User: A phenylalanine sits among the strands that form the binding site on this target, a hydrolase from Bacillales. How does my 88-residue helical minibinder meet that surface?

Target: MKNDCNKCDKPNKHHEKDSNSCKGCICDQLRRLQVQTEVDVFLSGGNVLEDVVFINLDQNNCCAFFNDPTTEPGSTLIIDCQFIQAIRIEAD

Starting binder: SNLERRIRSLAERSISLVRELAGMEEYRRKLTPEDKERMIEILRKAAEGKIVYLSEVQDLFAIAARVNNRELLEILRELQDAIREAMQ

Co-folded model of the target and the binder:
Amino acid sequence: MKNDCNKCDKPNKHHEKDSNSCKGCICDQLRRLQVQTEVDVFLSGGNVLEDVVFINLDQNNCCAFFNDPTTEPGSTLIIDCQFIQAIRIEAD
Amino acid sequence: SNLERRIRSLAERSISLVRELAGMEEYRRKLTPEDKERMIEILRKAAEGKIVYLSEVQDLFAIAARVNNRELLEILRELQDAIREAMQ
């Protein structure tokens, strides 16, 4: 009879929802967004950044990093996630 | 420690990848020699167990965003998380 009982009965954890300094639903969404997801970013005054590529959210200072492909090579765009009014997430 | 070994491993893999990308024509304009040297400088600090400041991690991502290589971004995001854990 086998005595192989190596199963780990750890409960599945929800995605971490620890508090941080970056408040707002946009920051929450960017925290979970896959790298290189294409998005449109809506800013105040009707400004829309179209087809930018999400790179990373730095949770220590709320800086969201994007690649803006309107130039070649693309440029780095850094936006405080707390000042983004909306994002439109594009599939694949 | 296991965390220190993980940070070393991630940093060394990142250095290898940065050097590989720097030799590829596709990335020649996206990864300048100056950017390459800055990334390697910071990553070497991480691999040696030295303190890597939050501003240095931010510098890594400013460059990595222009390079926009998925493998590099994924490794650097793991490295950022490991460094954050080690500082706590």
């Amino acid at each position: 009879m086998k005595n192989d009982c190596n199963k780990c009965d750890k409960p599945n954890k929800h995605h971490e929802k620890d508090s941080n300094s970056c408040k707002g639903c946009i920051c929450d969404q960017l925290r979970r967004l896959q790298v290189q997801t294409e998005v449109d970013v809506f800013l105040s005054g009707g400004n829309v950044l179209e087809d930018v590529v999400f790179i990373n959210l730095d949770q220590n200072n709320c800086c969201a990093f994007f690649n803006d492909p309107t130039t070649e090579p693309g440029s780095t765009l850094i936006i405080d996630c707390q000042f983004i009014q909306a994002i439109r997430i594009e599939a694949d | 420690s296991n965390l220190e070994r993980r940070i070393r491993s991630l940093a060394e893999r990142s250095i290898s990848l940065v050097r590989e990308l720097a030799g590829m024509e596709e990335y020649r304009r996206k990864l300048t020699p100056e950017d390459k040297e800055r990334m390697i400088e910071i990553l070497r600090k991480a691999a040696e167990g030295k303190i890597v400041y939050l501003s240095e991690v931010q510098d890594l991502f400013a460059i990595a965003a222009r390079v926009n290589n998925r493998e590099l971004l994924e490794i650097l995001r793991e490295l950022q998380d490991a460094i954050r854990e080690a500082m706590q």

Model: Mainly through its fourth and fifth helices and the loop between them, which cover the target's Phe65 and Ile55 and reach its polar Gln36 and Asn56. All structures and binding effects here come from computational prediction, not laboratory measurement.

User: Each round makes swaps in the baseline, the best binder so far. Does Arg66→Glu reduce binding?

Model: Yes, predicted binding falls sharply. Arg66, in helix 4, only brushes target Asn67, Gly74, Ser75 and Thr76, yet with glutamate the binder has no reliable placement. Charge reversal may matter, but such light contacts don't explain the loss.

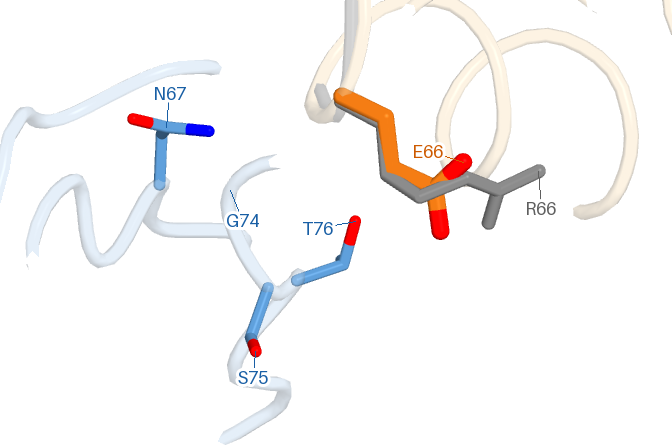
Arg66→Glu, with the old side chain gray, the new one orange, and target Asn67, Gly74, Ser75 and Thr76 blue. Here and below, any dashes link polar atoms that lie close in one sampled model; the text goes by what most predictions agree on, which may be fewer bonds.

User: Do Arg77→Asn and Gln80→Ala push affinity up or down?

Model: Far down, in the prediction. Both original helix 5 residues hydrogen-bond to target Asn56, and Arg77 also rests against target Val35. No convincing complex forms, perhaps because the shorter side chains cannot reach those partners.

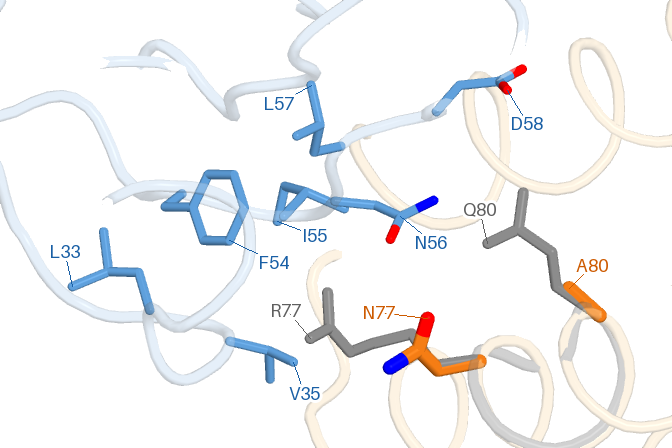
Arg77→Asn and Gln80→Ala overlaid on the earlier pose, near target Val35 and Asn56.

User: Is Asn68→His expected to increase affinity?

Model: No; a large decrease is expected. Asn68, in the binder's loop, hydrogen-bonds to target Gln36 through both backbone and side chain and lies against target Asn67. Histidine leaves the docking uncertain, suggesting that its ring cannot reproduce the small amide's geometry.

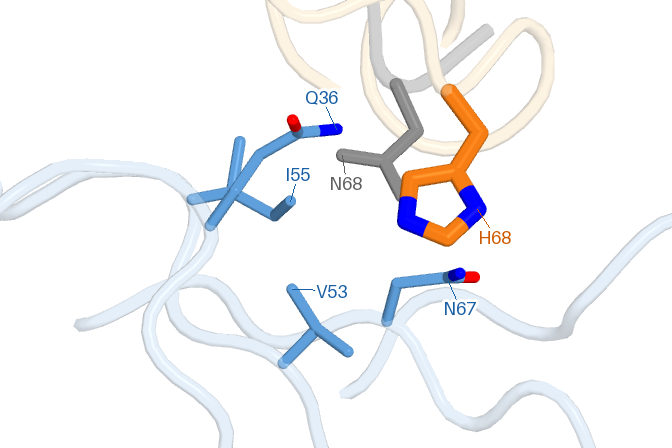
Asn68→His beside target Gln36 and Asn67.

User: In brief, what is the expected effect of Arg84→Asn?

Model: It is expected to diminish binding. Arg84, on helix 5, grazes target Gln59 and Asn60, while asparagine keeps only a faint contact with Asn60. It is probably too short to be useful here.

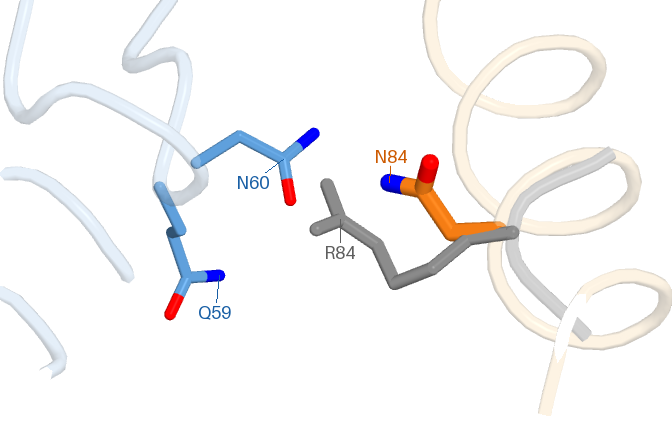
Arg84→Asn near target Gln59 and Asn60.

User: Does the Arg84→Tyr variant bind more tightly than the baseline?

Model: Yes, it is predicted to bind much more tightly, and it becomes the baseline. Where arginine skims the surface, tyrosine settles against target Asp58 and Asn60 and hydrogen-bonds to Asp58. Binder Gln80 gains a hydrogen bond to that aspartate too. A rigid ring with a polar tip seems to supply packing and bonding together.

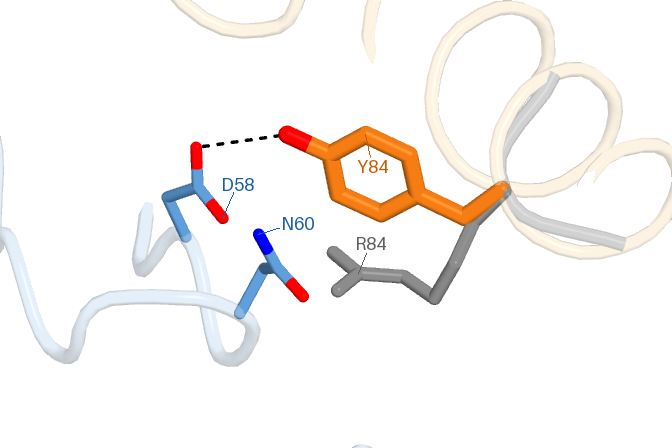
Arg84→Tyr by target Asp58 and Asn60, with the old binder overlaid on the new pose.

User: Do Ala65→Phe and Arg77→Asp reduce binding?

Model: Yes, modelled binding drops steeply. Binder Ala65, in helix 4, nestles against target Ile55 and Thr76, with a backbone hydrogen bond to target Asn67. The variant finds no dependable pose. Phenylalanine may crowd that spot, and aspartate may lose arginine's hold on target Val35 and Asn56, but this round cannot separate the effects.

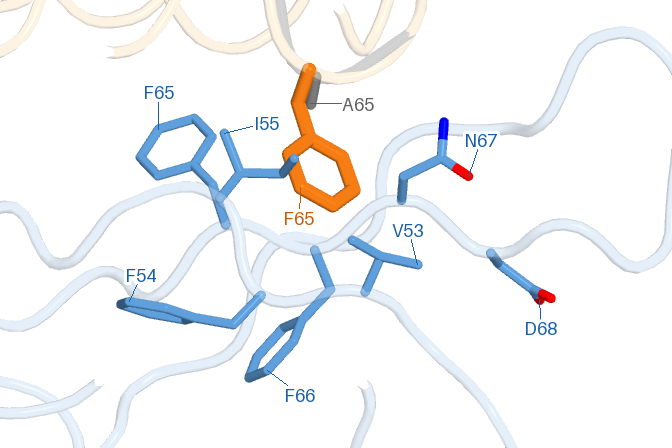
Ala65→Phe overlaid on the earlier pose, near target Ile55, Phe65 and Asn67.

User: Which way does Leu73→Met push affinity?

Model: Down, by a large predicted margin. Leu73, in helix 5, sits against target Ile55, and with methionine the binder cannot be placed with confidence. Both are hydrophobic, so shape probably matters: a compact, branched chain may fit better than a long, flexible one.

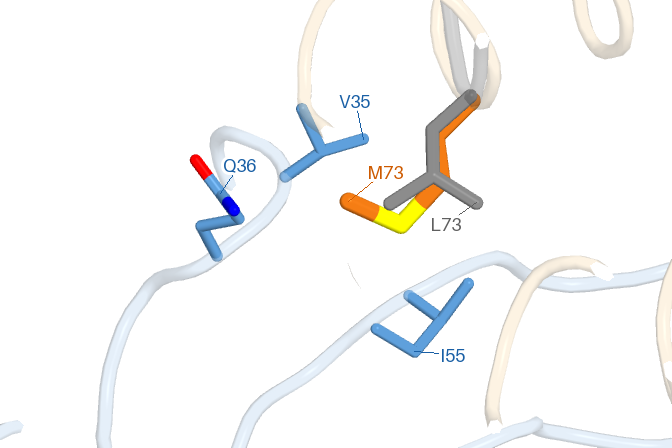
Leu73→Met beside target Val35, Gln36 and Ile55.

User: Are Leu54→Glu and Leu73→Lys expected to increase affinity?

Model: No; a large decrease is expected. Binder Leu54, in helix 4, hardly meets target Asn60, while Leu73 covers target Ile55. No clear binding arrangement survives. Placing lysine's charge against isoleucine is a plausible cause, though the glutamate may contribute.

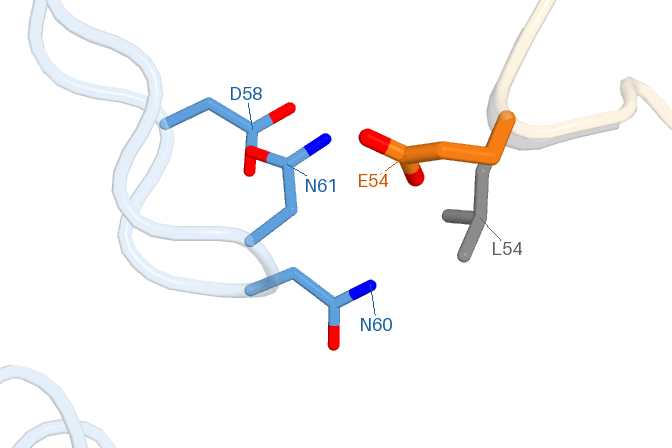
Leu54→Glu overlaid on the earlier pose, near target Asp58, Asn60 and Asn61.

User: What is the expected effect of Arg19→Glu with Lys30→Arg?

Model: They are expected to enhance binding, and both join the baseline. Position 19, in helix 1, has no lasting target contact with either side chain, and position 30, in helix 2, just brushes target Pro73 before and after. The pose shifts, and binder Arg70 loses its hydrogen bond to the backbone of target Val35. These contacts don't explain the gain.

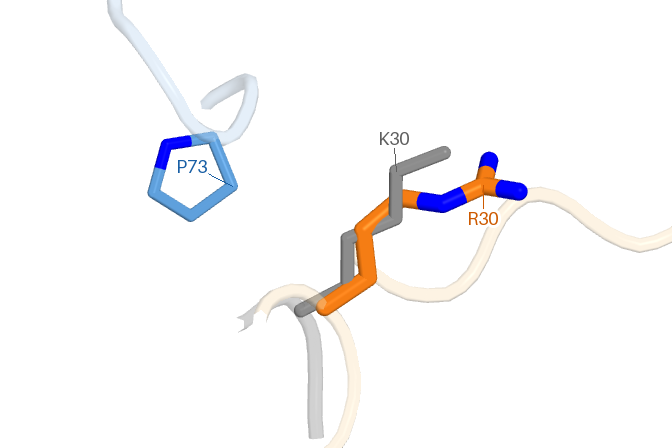
Lys30→Arg near target Pro73.

User: Does the Arg77→Tyr variant bind more tightly than the baseline?

Model: No; computed binding is much weaker. Tyrosine still touches target Asn56 but gives up arginine's hydrogen bond to it, along with the packing against target Val35. Binder Leu54 now leans on target Asn60 and binder Arg70 regains its bond to target Val35, apparently without making up for those losses.

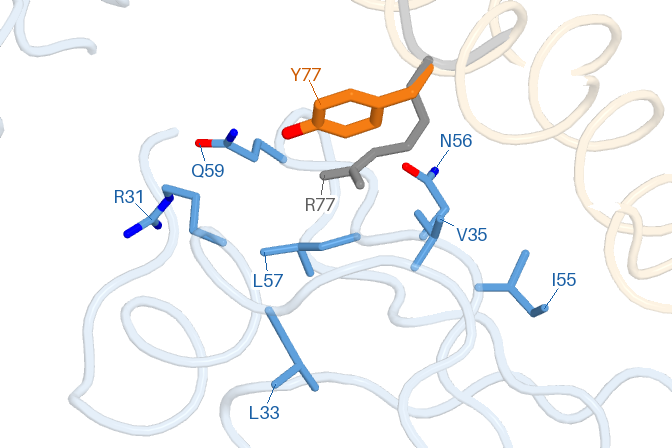
Arg77→Tyr beside target Val35 and Asn56.

User: Does Asn68→Tyr reduce binding?

Model: Yes, it greatly reduces predicted binding. The ring spreads over target Gln36, Val53, Ile55 and Asn67, and binder Leu73 picks up target Val35, but the loop residue's hydrogen bonds to Gln36 disappear. Precise polar pairing seems worth more here than broader contact.

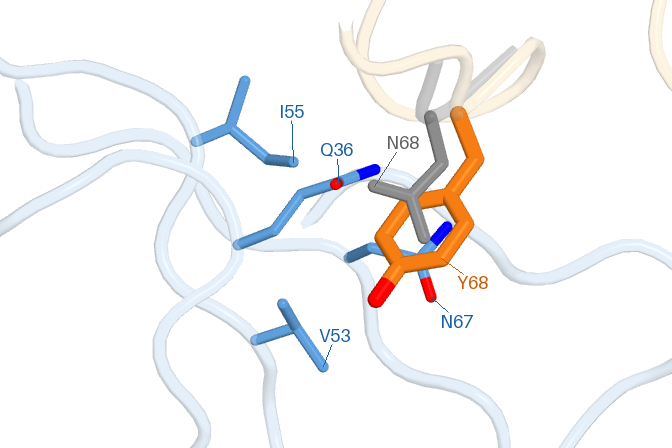
Asn68→Tyr among target Gln36, Val53, Ile55 and Asn67.

User: Do Leu73→Tyr and Gln80→Tyr move affinity up or down?

Model: Down, and steeply, as modelled. In the baseline, Leu73 meets target Ile55 and Gln80 hydrogen-bonds to target Asn56; the variant has no trustworthy pose. Either ring might be too bulky to let helix 5 lie against the strands.

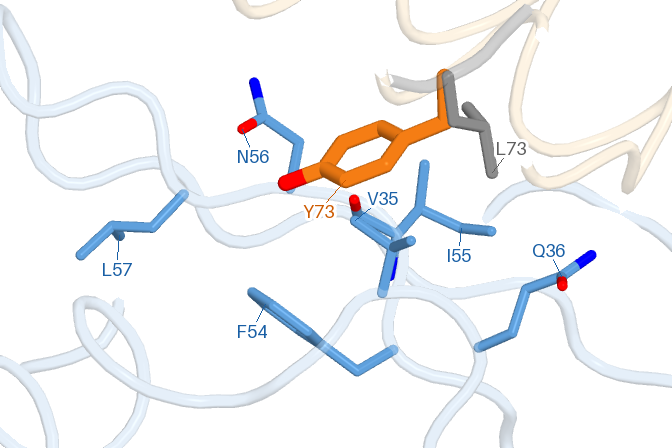
Leu73→Tyr overlaid on the earlier pose, near target Val35, Gln36 and Ile55.

User: Should Arg77→Leu with Gln80→Asn increase affinity?

Model: No; a large decrease is expected. The original residues both hydrogen-bond to target Asn56, and without them the docking is unresolved. Leucine's side chain cannot make such a bond and asparagine has less reach than glutamine, so either could be responsible.

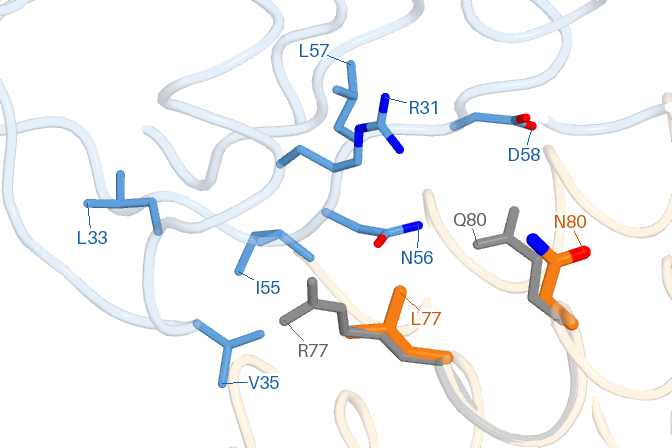
Arg77→Leu and Gln80→Asn overlaid on the earlier pose, near target Val35, Asn56 and Asp58.

User: What should I expect from Arg30→Tyr with Glu74→Asp?

Model: They are expected to diminish binding greatly. Unlike arginine, Tyr30 presses against target Pro73 and hydrogen-bonds to target Glu72. Binder Arg29 gains a salt bridge to that glutamate, and binder Leu73 gains contact with target Val35, which position 74 only grazes either way. The contacts don't account for the loss. Aspartate might destabilize helix 5, being a poorer helix former than glutamate, but it is not tested alone.

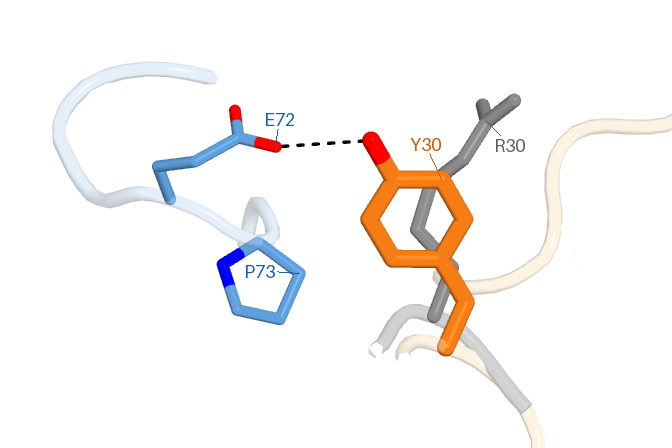
Arg30→Tyr beside target Glu72 and Pro73.

User: With Gln58→Met and Leu73→Ile, does the binder hold more tightly than the baseline?

Model: Yes, tighter binding is predicted, and both swaps carry forward. Binder Gln58, in helix 4, rests on target Phe65, whereas methionine also reaches target Cys63 and Ile78. Ile73 keeps target Ile55 and adds Val35, whose backbone again bonds to binder Arg70. Fuller hydrophobic packing probably helps, though neither swap can take sole credit.

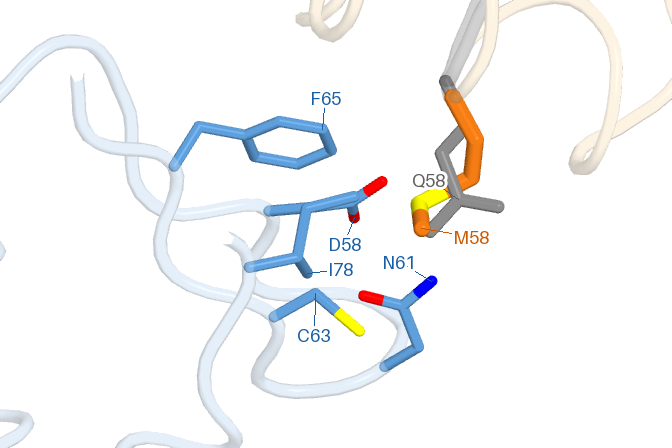
Gln58→Met near target Cys63, Phe65 and Ile78.

User: Do Phe61→Tyr and Asn68→Ser reduce binding?

Model: Yes, the predicted loss is large. Binder Phe61, in helix 4, lies against target Asn56 and Phe65, while binder Asn68 bonds to target Gln36. The variant lacks a credible bound position. The added hydroxyl may fit poorly, serine may fall short of Gln36, or both.

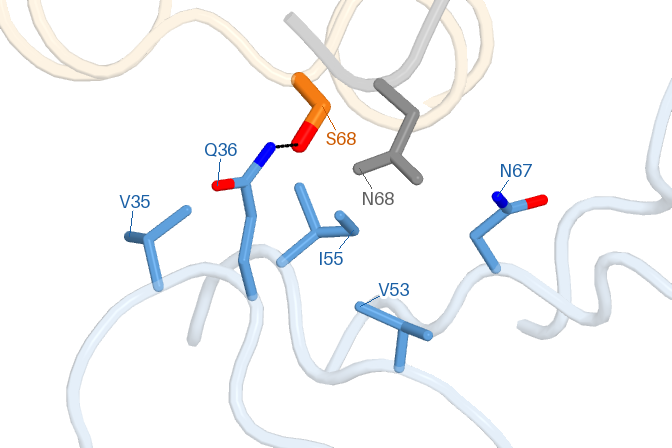
Asn68→Ser beside target Gln36 and Asn67.

User: Do Ala62→Asn and Arg70→Leu push affinity up or down?

Model: Neither direction, it seems from the prediction, so the baseline stays. Asn62, in helix 4, keeps alanine's backbone hydrogen bond to target Thr76 and adds side-chain bonding and packing there. Leu70, in helix 5, touches target Val35 and Gln36 but loses arginine's hydrogen bonds to them. Binder Arg77 gains a bond to the backbone of target Ile55. Gains and losses may cancel.

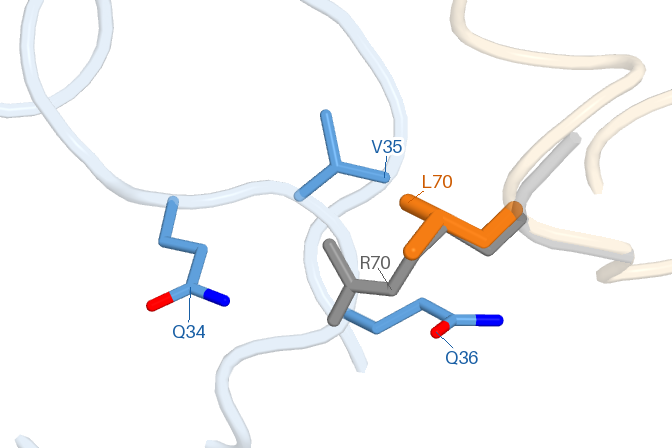
Arg70→Leu near target Gln34, Val35 and Gln36.

User: Is Ala65→Leu expected to increase affinity?

Model: No; a large decrease is expected. Alanine fits against target Ile55 and Thr76, close enough for its backbone to bond to target Asn67. Leucine yields no reliable complex, probably because its bulk holds helix 4 away from the strands.

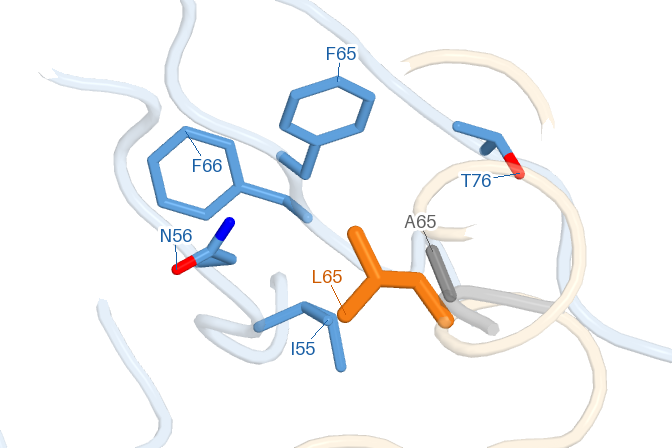
Ala65→Leu overlaid on the earlier pose, near target Ile55, Phe65 and Thr76.

User: Which design ranks best overall?

Model: The one carrying Arg19→Glu, Lys30→Arg, Gln58→Met, Leu73→Ile and Arg84→Tyr. It is predicted to bind far better than the start, with a confidently modelled interface.

Its sequence: SNLERRIRSLAERSISLVEELAGMEEYRRRLTPEDKERMIEILRKAAEGKIVYLSEVMDLFAIAARVNNRELIEILRELQDAIYEAMQ

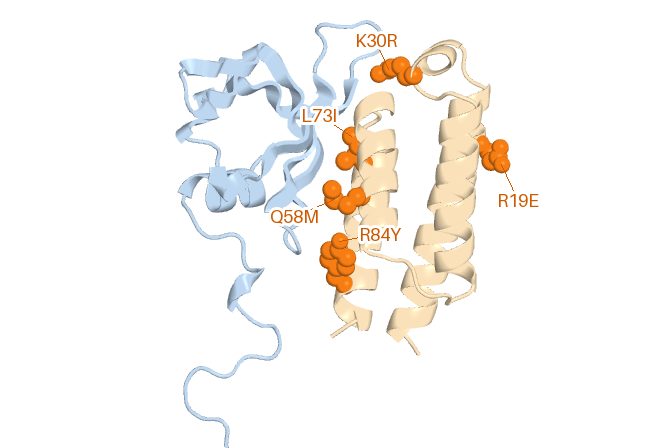
The whole final complex, with the target pale blue, the binder pale orange and side chains that differ from the start as orange spheres.

User: What does this target want from a binder?

Model: The predictions favor a closely fitted hydrophobic centre. On the binder, that means Met58 and Phe61 over target Phe65, a small Ala65 against target Ile55 and Thr76, and a branched aliphatic residue at 73, isoleucine or leucine, against target Ile55.

Around that centre, they favor hydrogen-bonding side chains of suitable reach: binder Asn68 for target Gln36, binder Arg77 and Gln80 for target Asn56, binder Tyr84 for target Asp58, and binder Arg66 for target Thr76. The evidence for Met58, Phe61, Ile73 and Gln80 is less direct, since it comes from paired swaps.

The predictions argue against bulk at binder position 65, glutamate at 66, rings at 68, methionine at 73, asparagine at 84 and replacing Arg77. Extra contact alone does not ensure better predicted binding, especially when it costs the hydrogen bonds of binder Asn68 or Arg77.